Q: The target is an anti-sigma factor antagonist from Thermomonospora: MESDRVRVSHRRVSDVTVIRIAGELDVDAVDEVTAAIDRARRSDDDRLVFDLGGLEFLDNMGLRALIAAWKHARAHGGAVHLAALRPNVRWVLDVTQLNAYLPIHADVEDAVRAATAASADAPAEAEWDET

The starting minibinder is: SSHSDLDRRIQYLVFSTIDALIIIFDELDEIPDIDEIFETIRAYIRSWLESDEVSEEVKEILREVLEILDILEAELKRQQAERERERRRRRRRR

Backbone model:
């Protein structure tokens, strides 16, 4: 009951890694979250979508973890997108203009579509070629 | 008599935003428009100060936060200018 610890899980969707973070982030959880992000990343240039629908609040340590993930992606040609933010977290990111660095999407499906390189390709042509 | 959910949310939003600004300046070399960010935050605070749904206790906190934001904005601008002067001096040295 008092251990509503943060829970981090991940899955592949298309060529994007979706990382779900739920529960409470506190100072003791930051190392666990950071390690879980590192384990989820398939390569340094991976494209990450953070599903934050399970977070009512994002404290300063959680924010530092997201910024660190963004900095890693920028350095290696990857990407970070945020999805399903609850209103309080969304508000803070909007007024501080962090949404310019961490694109925010209403749901995971939209975030995956934005993160997928195939949105810029003509996938109907490539996918219809039978070999 | 009791705190409302709005009073609690406003306090969270304000203090989390101050923390976020400090983190942004610490972690990011370029902050796009400090004036615009602070003006947006002040506009929200002023709208809450005008709201009948916000307690006088929280409104007093918000007035103090406005003064803190003036100090923080000035400090962040001074630090940004100092970083820029140091970058220019280093480039001119070699």
């Amino acid at each position: 009951m008092e251990s509503d610890r943060v829970r981090v899980s991940h899955r592949r969707v298309s060529d994007v890694t979706v990382i779900r973070i739920a529960g409470e982030l506190d100072v003791d959880a930051v190392d666990e979250v950071t390690a879980a992000i590192d384990r989820a990343r398939r390569s340094d240039d991976d494209r990450l979508v953070f599903d934050l629908g399970g977070l009512e609040f994002l404290d300063n340590m959680g924010l530092r973890a997201l910024i660190a993930a963004w900095k890693h992606a920028r350095a290696h040609g990857g990407a970070v997108h945020l999805a399903a933010l609850r209103p309080n977290v969304r508000w803070v990111l909007d007024v501080t203009q962090l949404n310019a660095y961490l694109p925010i999407h209403a749901d995971v499906e939209d975030a995956v579509r934005a993160a997928t390189a195939a949105s810029a390709d003509a996938p109907a042509e490539a996918e219809w070629d039978e070999t | 008599s009791s705190h409302s959910d709005l009073d609690r949310r406003i306090q969270y939003l304000v203090f989390s935003t101050i923390d976020a600004l400090i983190i942004i300046f610490d972690e990011l070399d370029e902050i796009p428009d400090i004036d615009e960010i602070f003006e947006t935050i002040r506009a929200y605070i002023r709208s809450w100060l005008e709201s009948d749904e916000v307690s006088e206790e929280v409104k007093e906190i918000l007035r103090e936060v406005l003064e803190i934001l003036d100090i923080l904005e000035a400090e962040l601008k001074r630090q940004q200018a100092e970083r820029e002067r140091e970058r220019r001096r280093r480039r001119r040295r070699r």

A: All structures here are modeled, and every statement about binding is a prediction drawn from them, not a measurement.

Q: What does the first step, I31L/I37T in the binder, do?

A: Predicted affinity holds about level, so the starting design stays. On helix 2, T37 trades packing against target T96 and Q97 for a hydrogen bond to Q97, perhaps an even exchange. The binder's loop residue L31 only grazes target Y101.

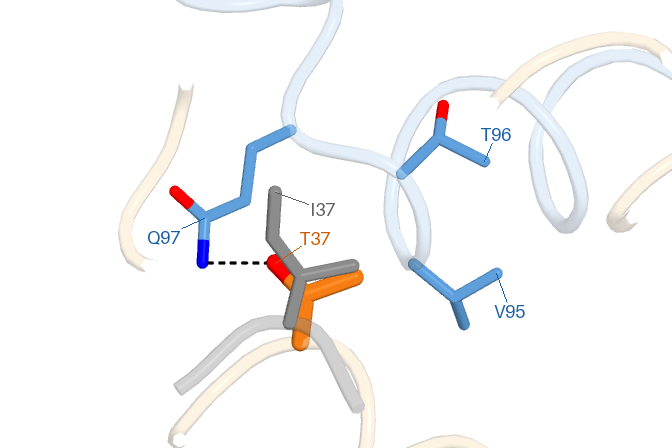
I37T beside target V95, T96 and Q97, with the old side chain gray, the new one orange and target residues blue. In every panel, a dashed line is a polar contact in that particular model; a bond that most other predictions lack is treated as absent in the text.

Q: What about E27W/I37L?

A: Predicted affinity decreases sharply. On helix 1, tryptophan lies against target R64, I67, A68 and K71 but cannot form glutamate's salt bridges to R64 and K71. Binder L37 keeps isoleucine's partners, making the lost charge the likelier cause.

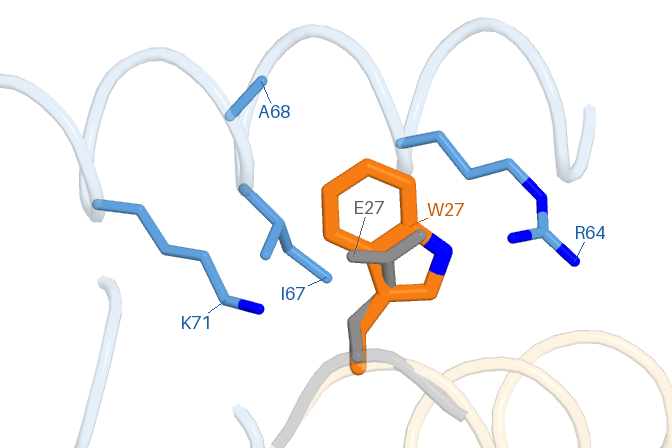
E27W with target R64, I67, A68 and K71.

Q: And Y12F/L13M/E27F/P32T?

A: This is predicted to weaken binding. Without its hydroxyl, binder residue 12 loses a hydrogen bond to the backbone of target L58, while F27 gives up the salt bridges. Either loss could matter. Binder M13 retains leucine's partners, and T32 makes no lasting contact.

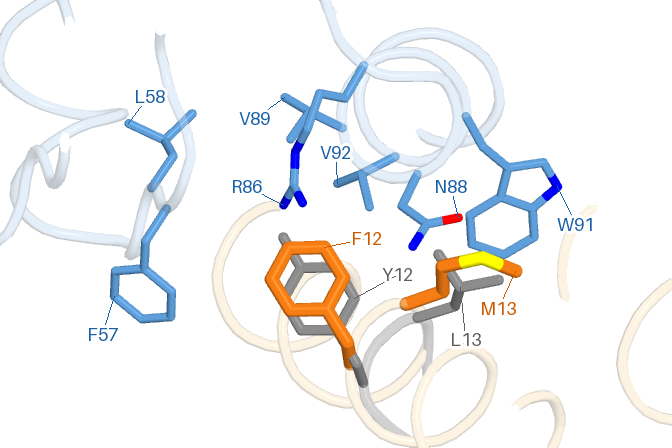
Y12F/L13M near target F57, L58, N88 and W91.

Q: How does L21I/D26N/E27D/E30T fare?

A: It is expected to hurt. Neutral N26 drops its salt bridge to target R64, and the shorter D27 pairs with target R64 but no longer K71. Binder I21 loosens against target T96, while T30 preserves the backbone hydrogen bond to target Y101.

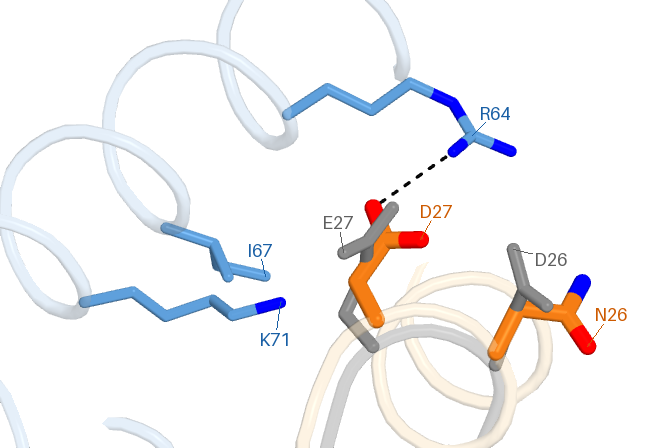
D26N/E27D with target R64, I67 and K71.

Q: What comes of L13F/Y44A?

A: The design is predicted to bind worse. F13 keeps target W91 and exchanges N88 for V95. Alanine at binder position 44 removes the ring that covered target W91 and V95, a loss F13 apparently does not offset.

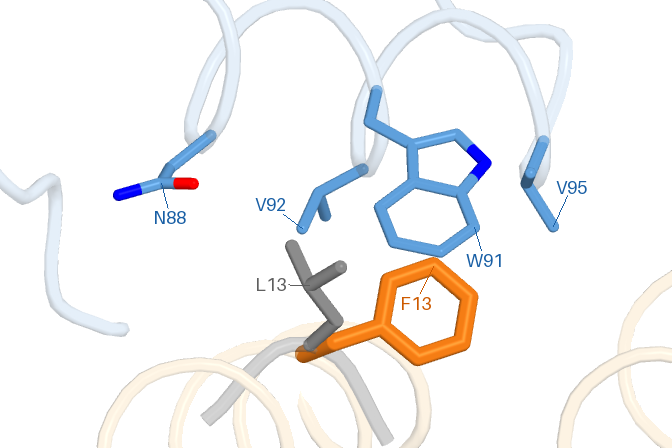
L13F beside target N88, W91 and V95.

Q: And R9D/L13R?

A: Predicted affinity increases, making this the best design so far and the base for what follows. The contacts do not explain why: on helix 1, R13 rests against target N88 and W91 as leucine did, and D9 only brushes target N88, like the arginine it replaces.

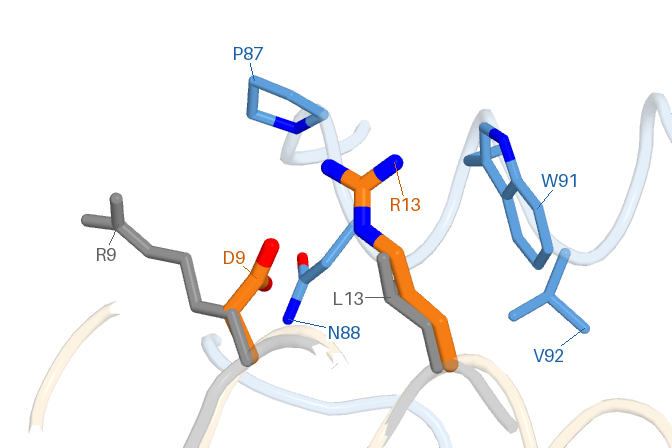
R9D/L13R near target N88 and W91, with the old binder overlaid on the new pose.

Q: What does adding E27D/Y44R do?

A: It is predicted to weaken binding. D27 again misses the salt bridge to target K71, suggesting that reach matters as well as charge. Binder R44 stays against target W91 but loses V95.

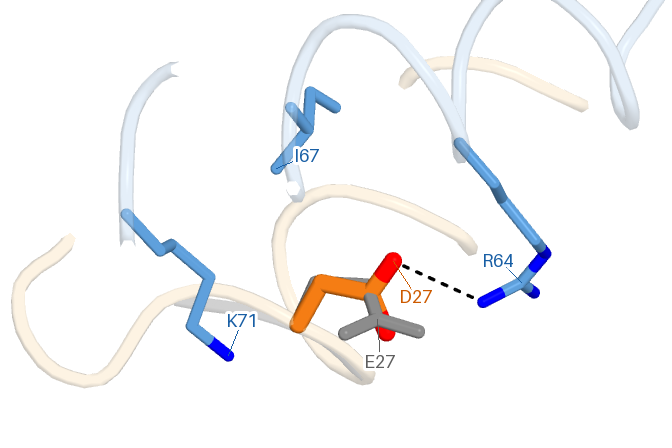
E27D facing target R64, I67 and K71.

Q: How about Y12K/Y44Q?

A: Predicted affinity decreases. K12 still meets target F57, but loses N88, V89 and the hydrogen bond to the L58 backbone. Q44 gives up target V95. These flexible polar chains seem to cover less surface than the tyrosine rings.

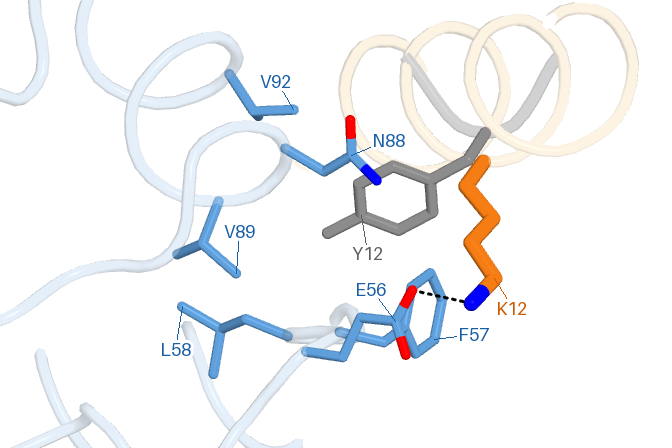
Y12K among target F57, L58, N88 and V89.

Q: What happens with T17Y/I23T/D29M/P32I?

A: The design is predicted to bind far worse. Y17 gains packing against target V95 and T96, but the smaller T23 loses target N60, and I32 leaves target Q97. Binder S16 and L21 also lose their packing, so the bulky tyrosine may displace helix 1. Binder M29 stays clear of the target.

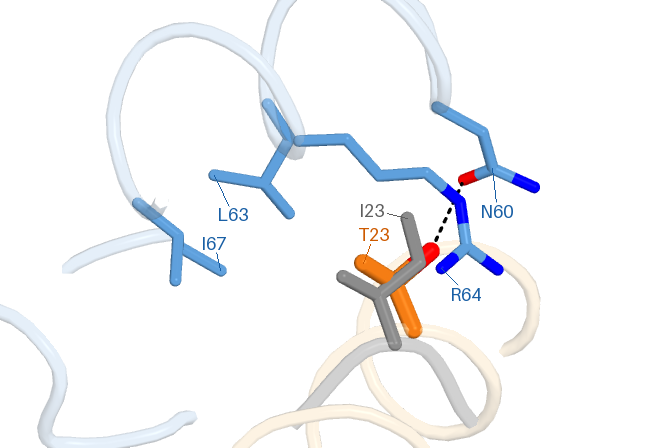
I23T beside target N60, L63 and R64.

Q: And R13S/T40I?

A: Predicted affinity decreases steeply. The short serine keeps target W91 but not N88, while I40 meets target V95 as threonine did. Hydrogen bonds from binder E30 and E36 to target Y101 and Q97 also disappear, suggesting a wider shift.

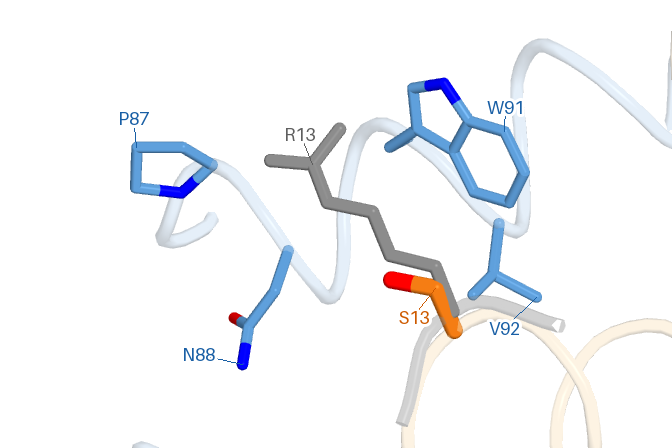
R13S near target N88 and W91.

Q: What does A20Y/E30M/Y44L/R94Q do?

A: This step is expected to hurt, even though Y20 nestles among target L58, L63, V92, L93 and T96 and hydrogen-bonds to the L58 backbone. L44 loses target V95, which may outweigh that gain, or Y20 may crowd the interface. Binder M30 keeps its backbone hydrogen bond, and Q94 has no stable partner.

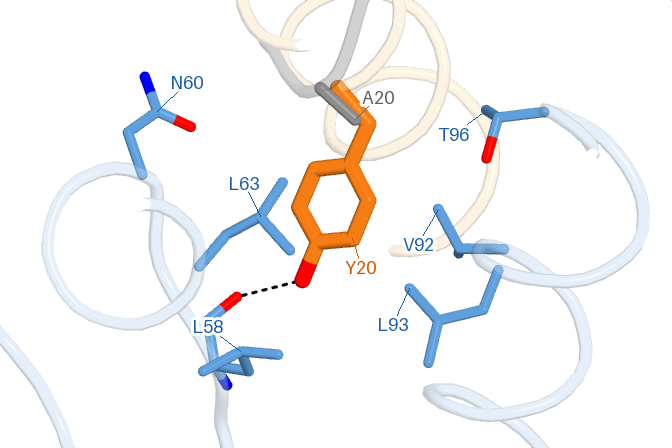
A20Y among target L58, L63, V92, L93 and T96.

Q: How does I23M/D33L compare?

A: It is predicted to bind worse. M23 trades target N60 for I67, while binder E27 loses target I67 and its backbone hydrogen bond to K71, and binder L28 leaves target W70. The longer methionine may disturb its neighbors, since binder position 33 remains peripheral.

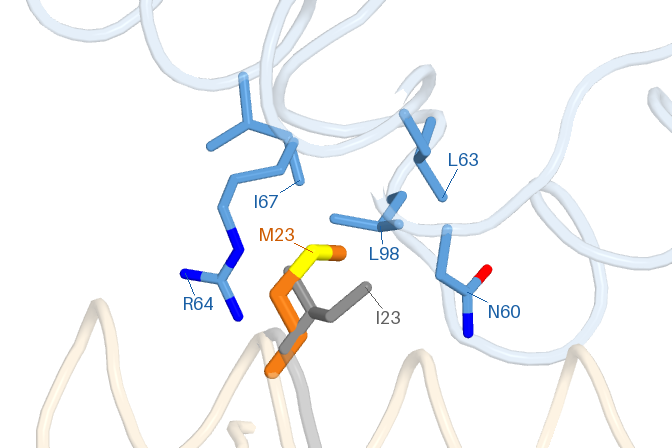
I23M with target N60, L63, R64 and I67.

Q: And D19N/D26S?

A: Predicted affinity is essentially unchanged, and neither substitution is kept. N19 gains a hydrogen bond to target N60 as S26 loses the salt bridge to target R64, so the effects may cancel.

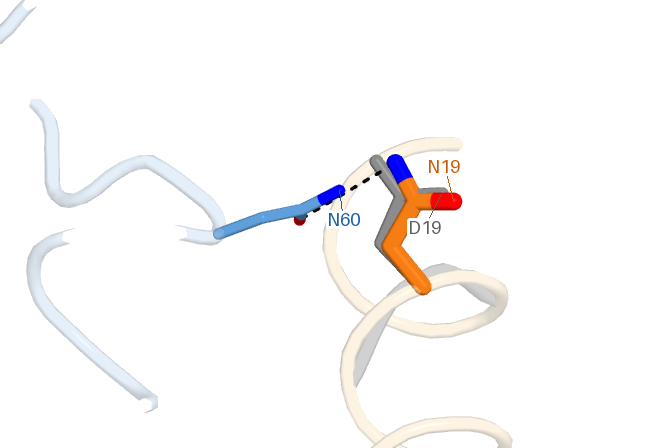
D19N beside target N60.

Q: What about Y12E/T40Q?

A: The pair is predicted to weaken binding. E12 merely skims target N88, forfeiting tyrosine's packing and its hydrogen bond to target L58. Q40 still meets target V95, but along helix 2, Y44 loses target V95 and W48 loses target W91.

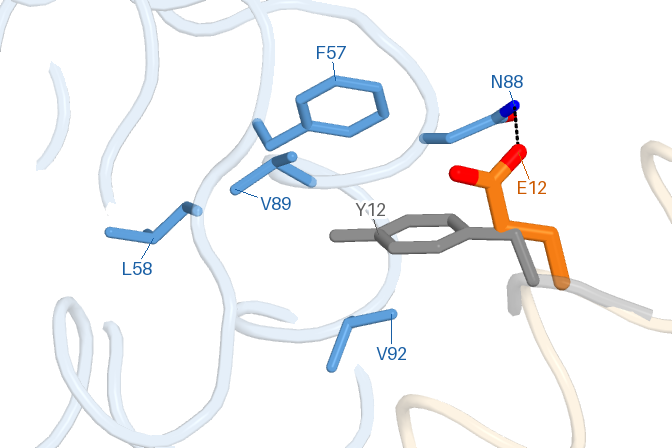
Y12E near target F57, L58, N88 and V89.

Q: What follows from R13Y/E27K/E30N/Y44E?

A: Predicted affinity decreases greatly. The binder cannot be placed reliably, so its contacts are unknown. Repulsion is one possibility, since K27 puts a positive charge where glutamate paired with target R64 and K71.

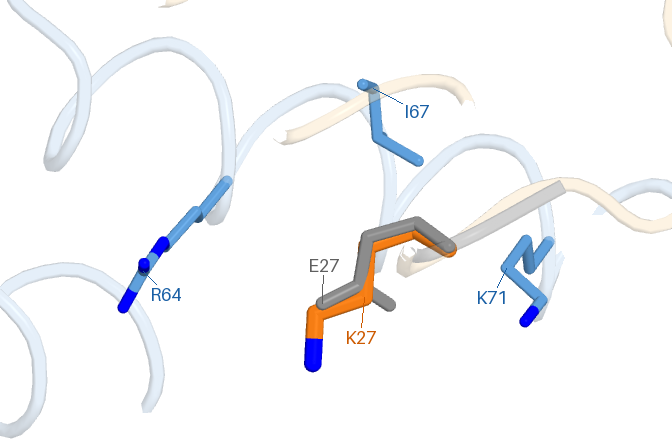
E27K with target R64, I67 and K71.

Q: And A20K/R90G?

A: Predicted binding is about the same, so the best design so far stands. K20 hydrogen-bonds to target N60 and the L58 backbone and lies against L63 and V92. The cost of burying a charge, or binder Y44 losing target V95, may offset this. Position 90, on helix 3, is outside the interface.

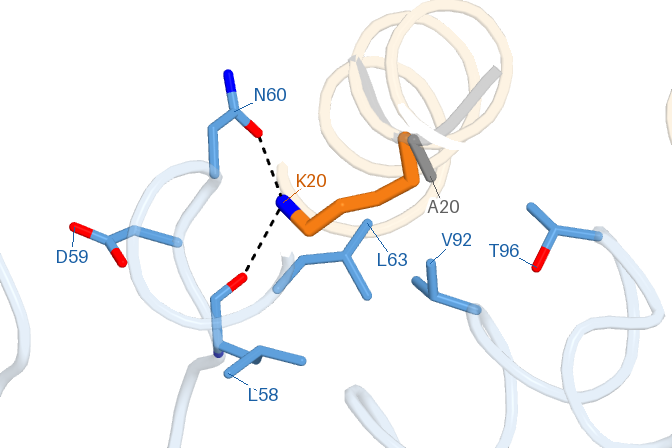
A20K among target L58, N60, L63 and V92.

Q: How does R13I/T40V turn out?

A: It is expected to hurt. Both branched, nonpolar replacements keep their predecessors' partners, so direct contacts explain little. Elsewhere, binder E36 loses its hydrogen bond to target Q97, and Y44 slips off target V95.

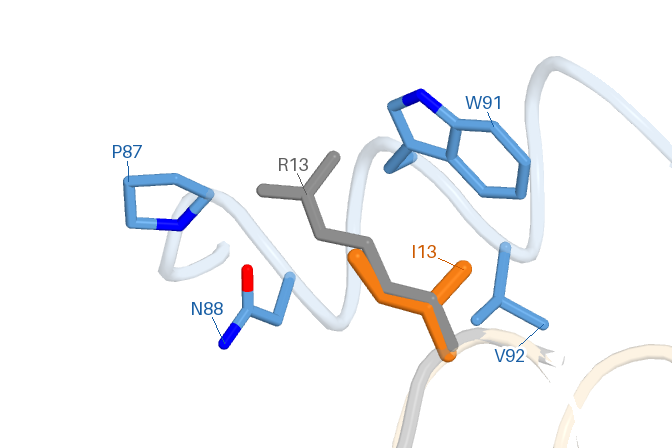
R13I beside target N88 and W91.

Q: What about D5K/S16A/D26E/E53D?

A: This is predicted to strengthen binding and becomes the best design so far. A16 keeps target V92, E26 keeps the salt bridge to target R64, and binder K5 and D53 make no stable contact. Binder D9 now hydrogen-bonds to target N88, though it also nears the like-charged target E56. Alanine and glutamate favor helices more than serine and aspartate, which may steady helix 1, but no single substitution can be credited.

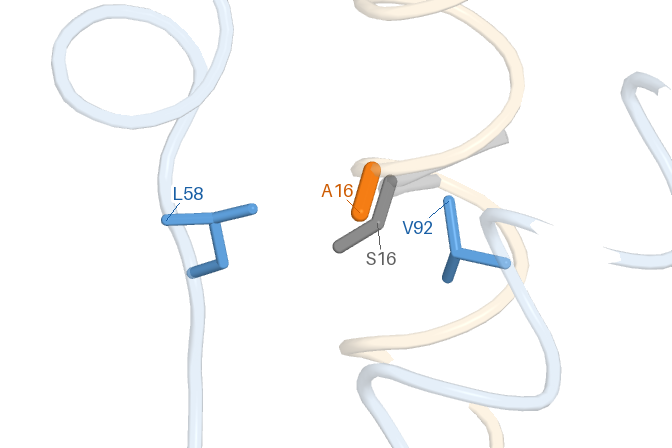
S16A near target L58 and V92.

Q: And Y12E/R13K/A16R/L28R on that design?

A: It is predicted to bind much worse. E12 again sheds tyrosine's packing and hydrogen bond, and R28 hydrogen-bonds to target Y101 but loses W70. K13 still meets target N88 and W91. R16 reaches target F57 and D59, but its bulk and charge may sit poorly against the nonpolar target V92.

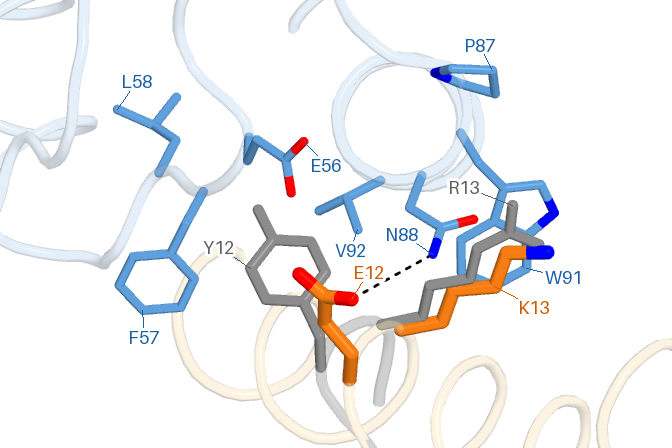
Y12E/R13K with target F57, L58, N88 and W91.

Q: Which design is best overall?

A: The predictions favor the one combining R9D/L13R with D5K/S16A/D26E/E53D: SSHSKLDRDIQYRVFATIDALIIIFEELDEIPDIDEIFETIRAYIRSWLESDDVSEEVKEILREVLEILDILEAELKRQQAERERERRRRRRRR

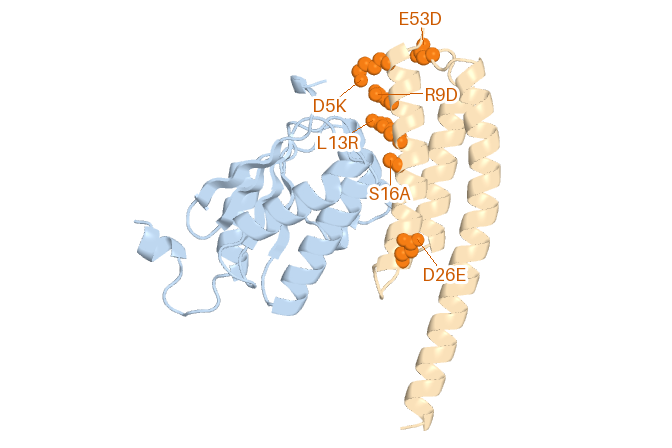
The final complex, with the target pale blue, the binder pale orange and side chains that differ from the start as orange spheres.

Q: What does this target want from a binder?

A: Substitutions always come in groups here, so each preference is an inference. On helix 1, the predictions favor tyrosine at 12, covering target F57 and bonding to the L58 backbone, and glutamate at 27, long enough to pair with target R64 and K71. They favor D9 together with R13 near target N88 and W91, a small residue at 16 against target V92, and isoleucine at 23 against target N60, L63 and R64. Beyond that helix, they favor leucine at 28 against target W70 and Y101, and tyrosine at 44 spanning target W91 and V95. Binder positions 19, 26 and 37 appear more tolerant.

The changes to avoid are replacing either tyrosine and shortening, neutralizing or reversing the acid at 27, since every design that does so is predicted to bind worse. Extra contacts alone, as at binder position 20, are no guarantee of higher predicted affinity.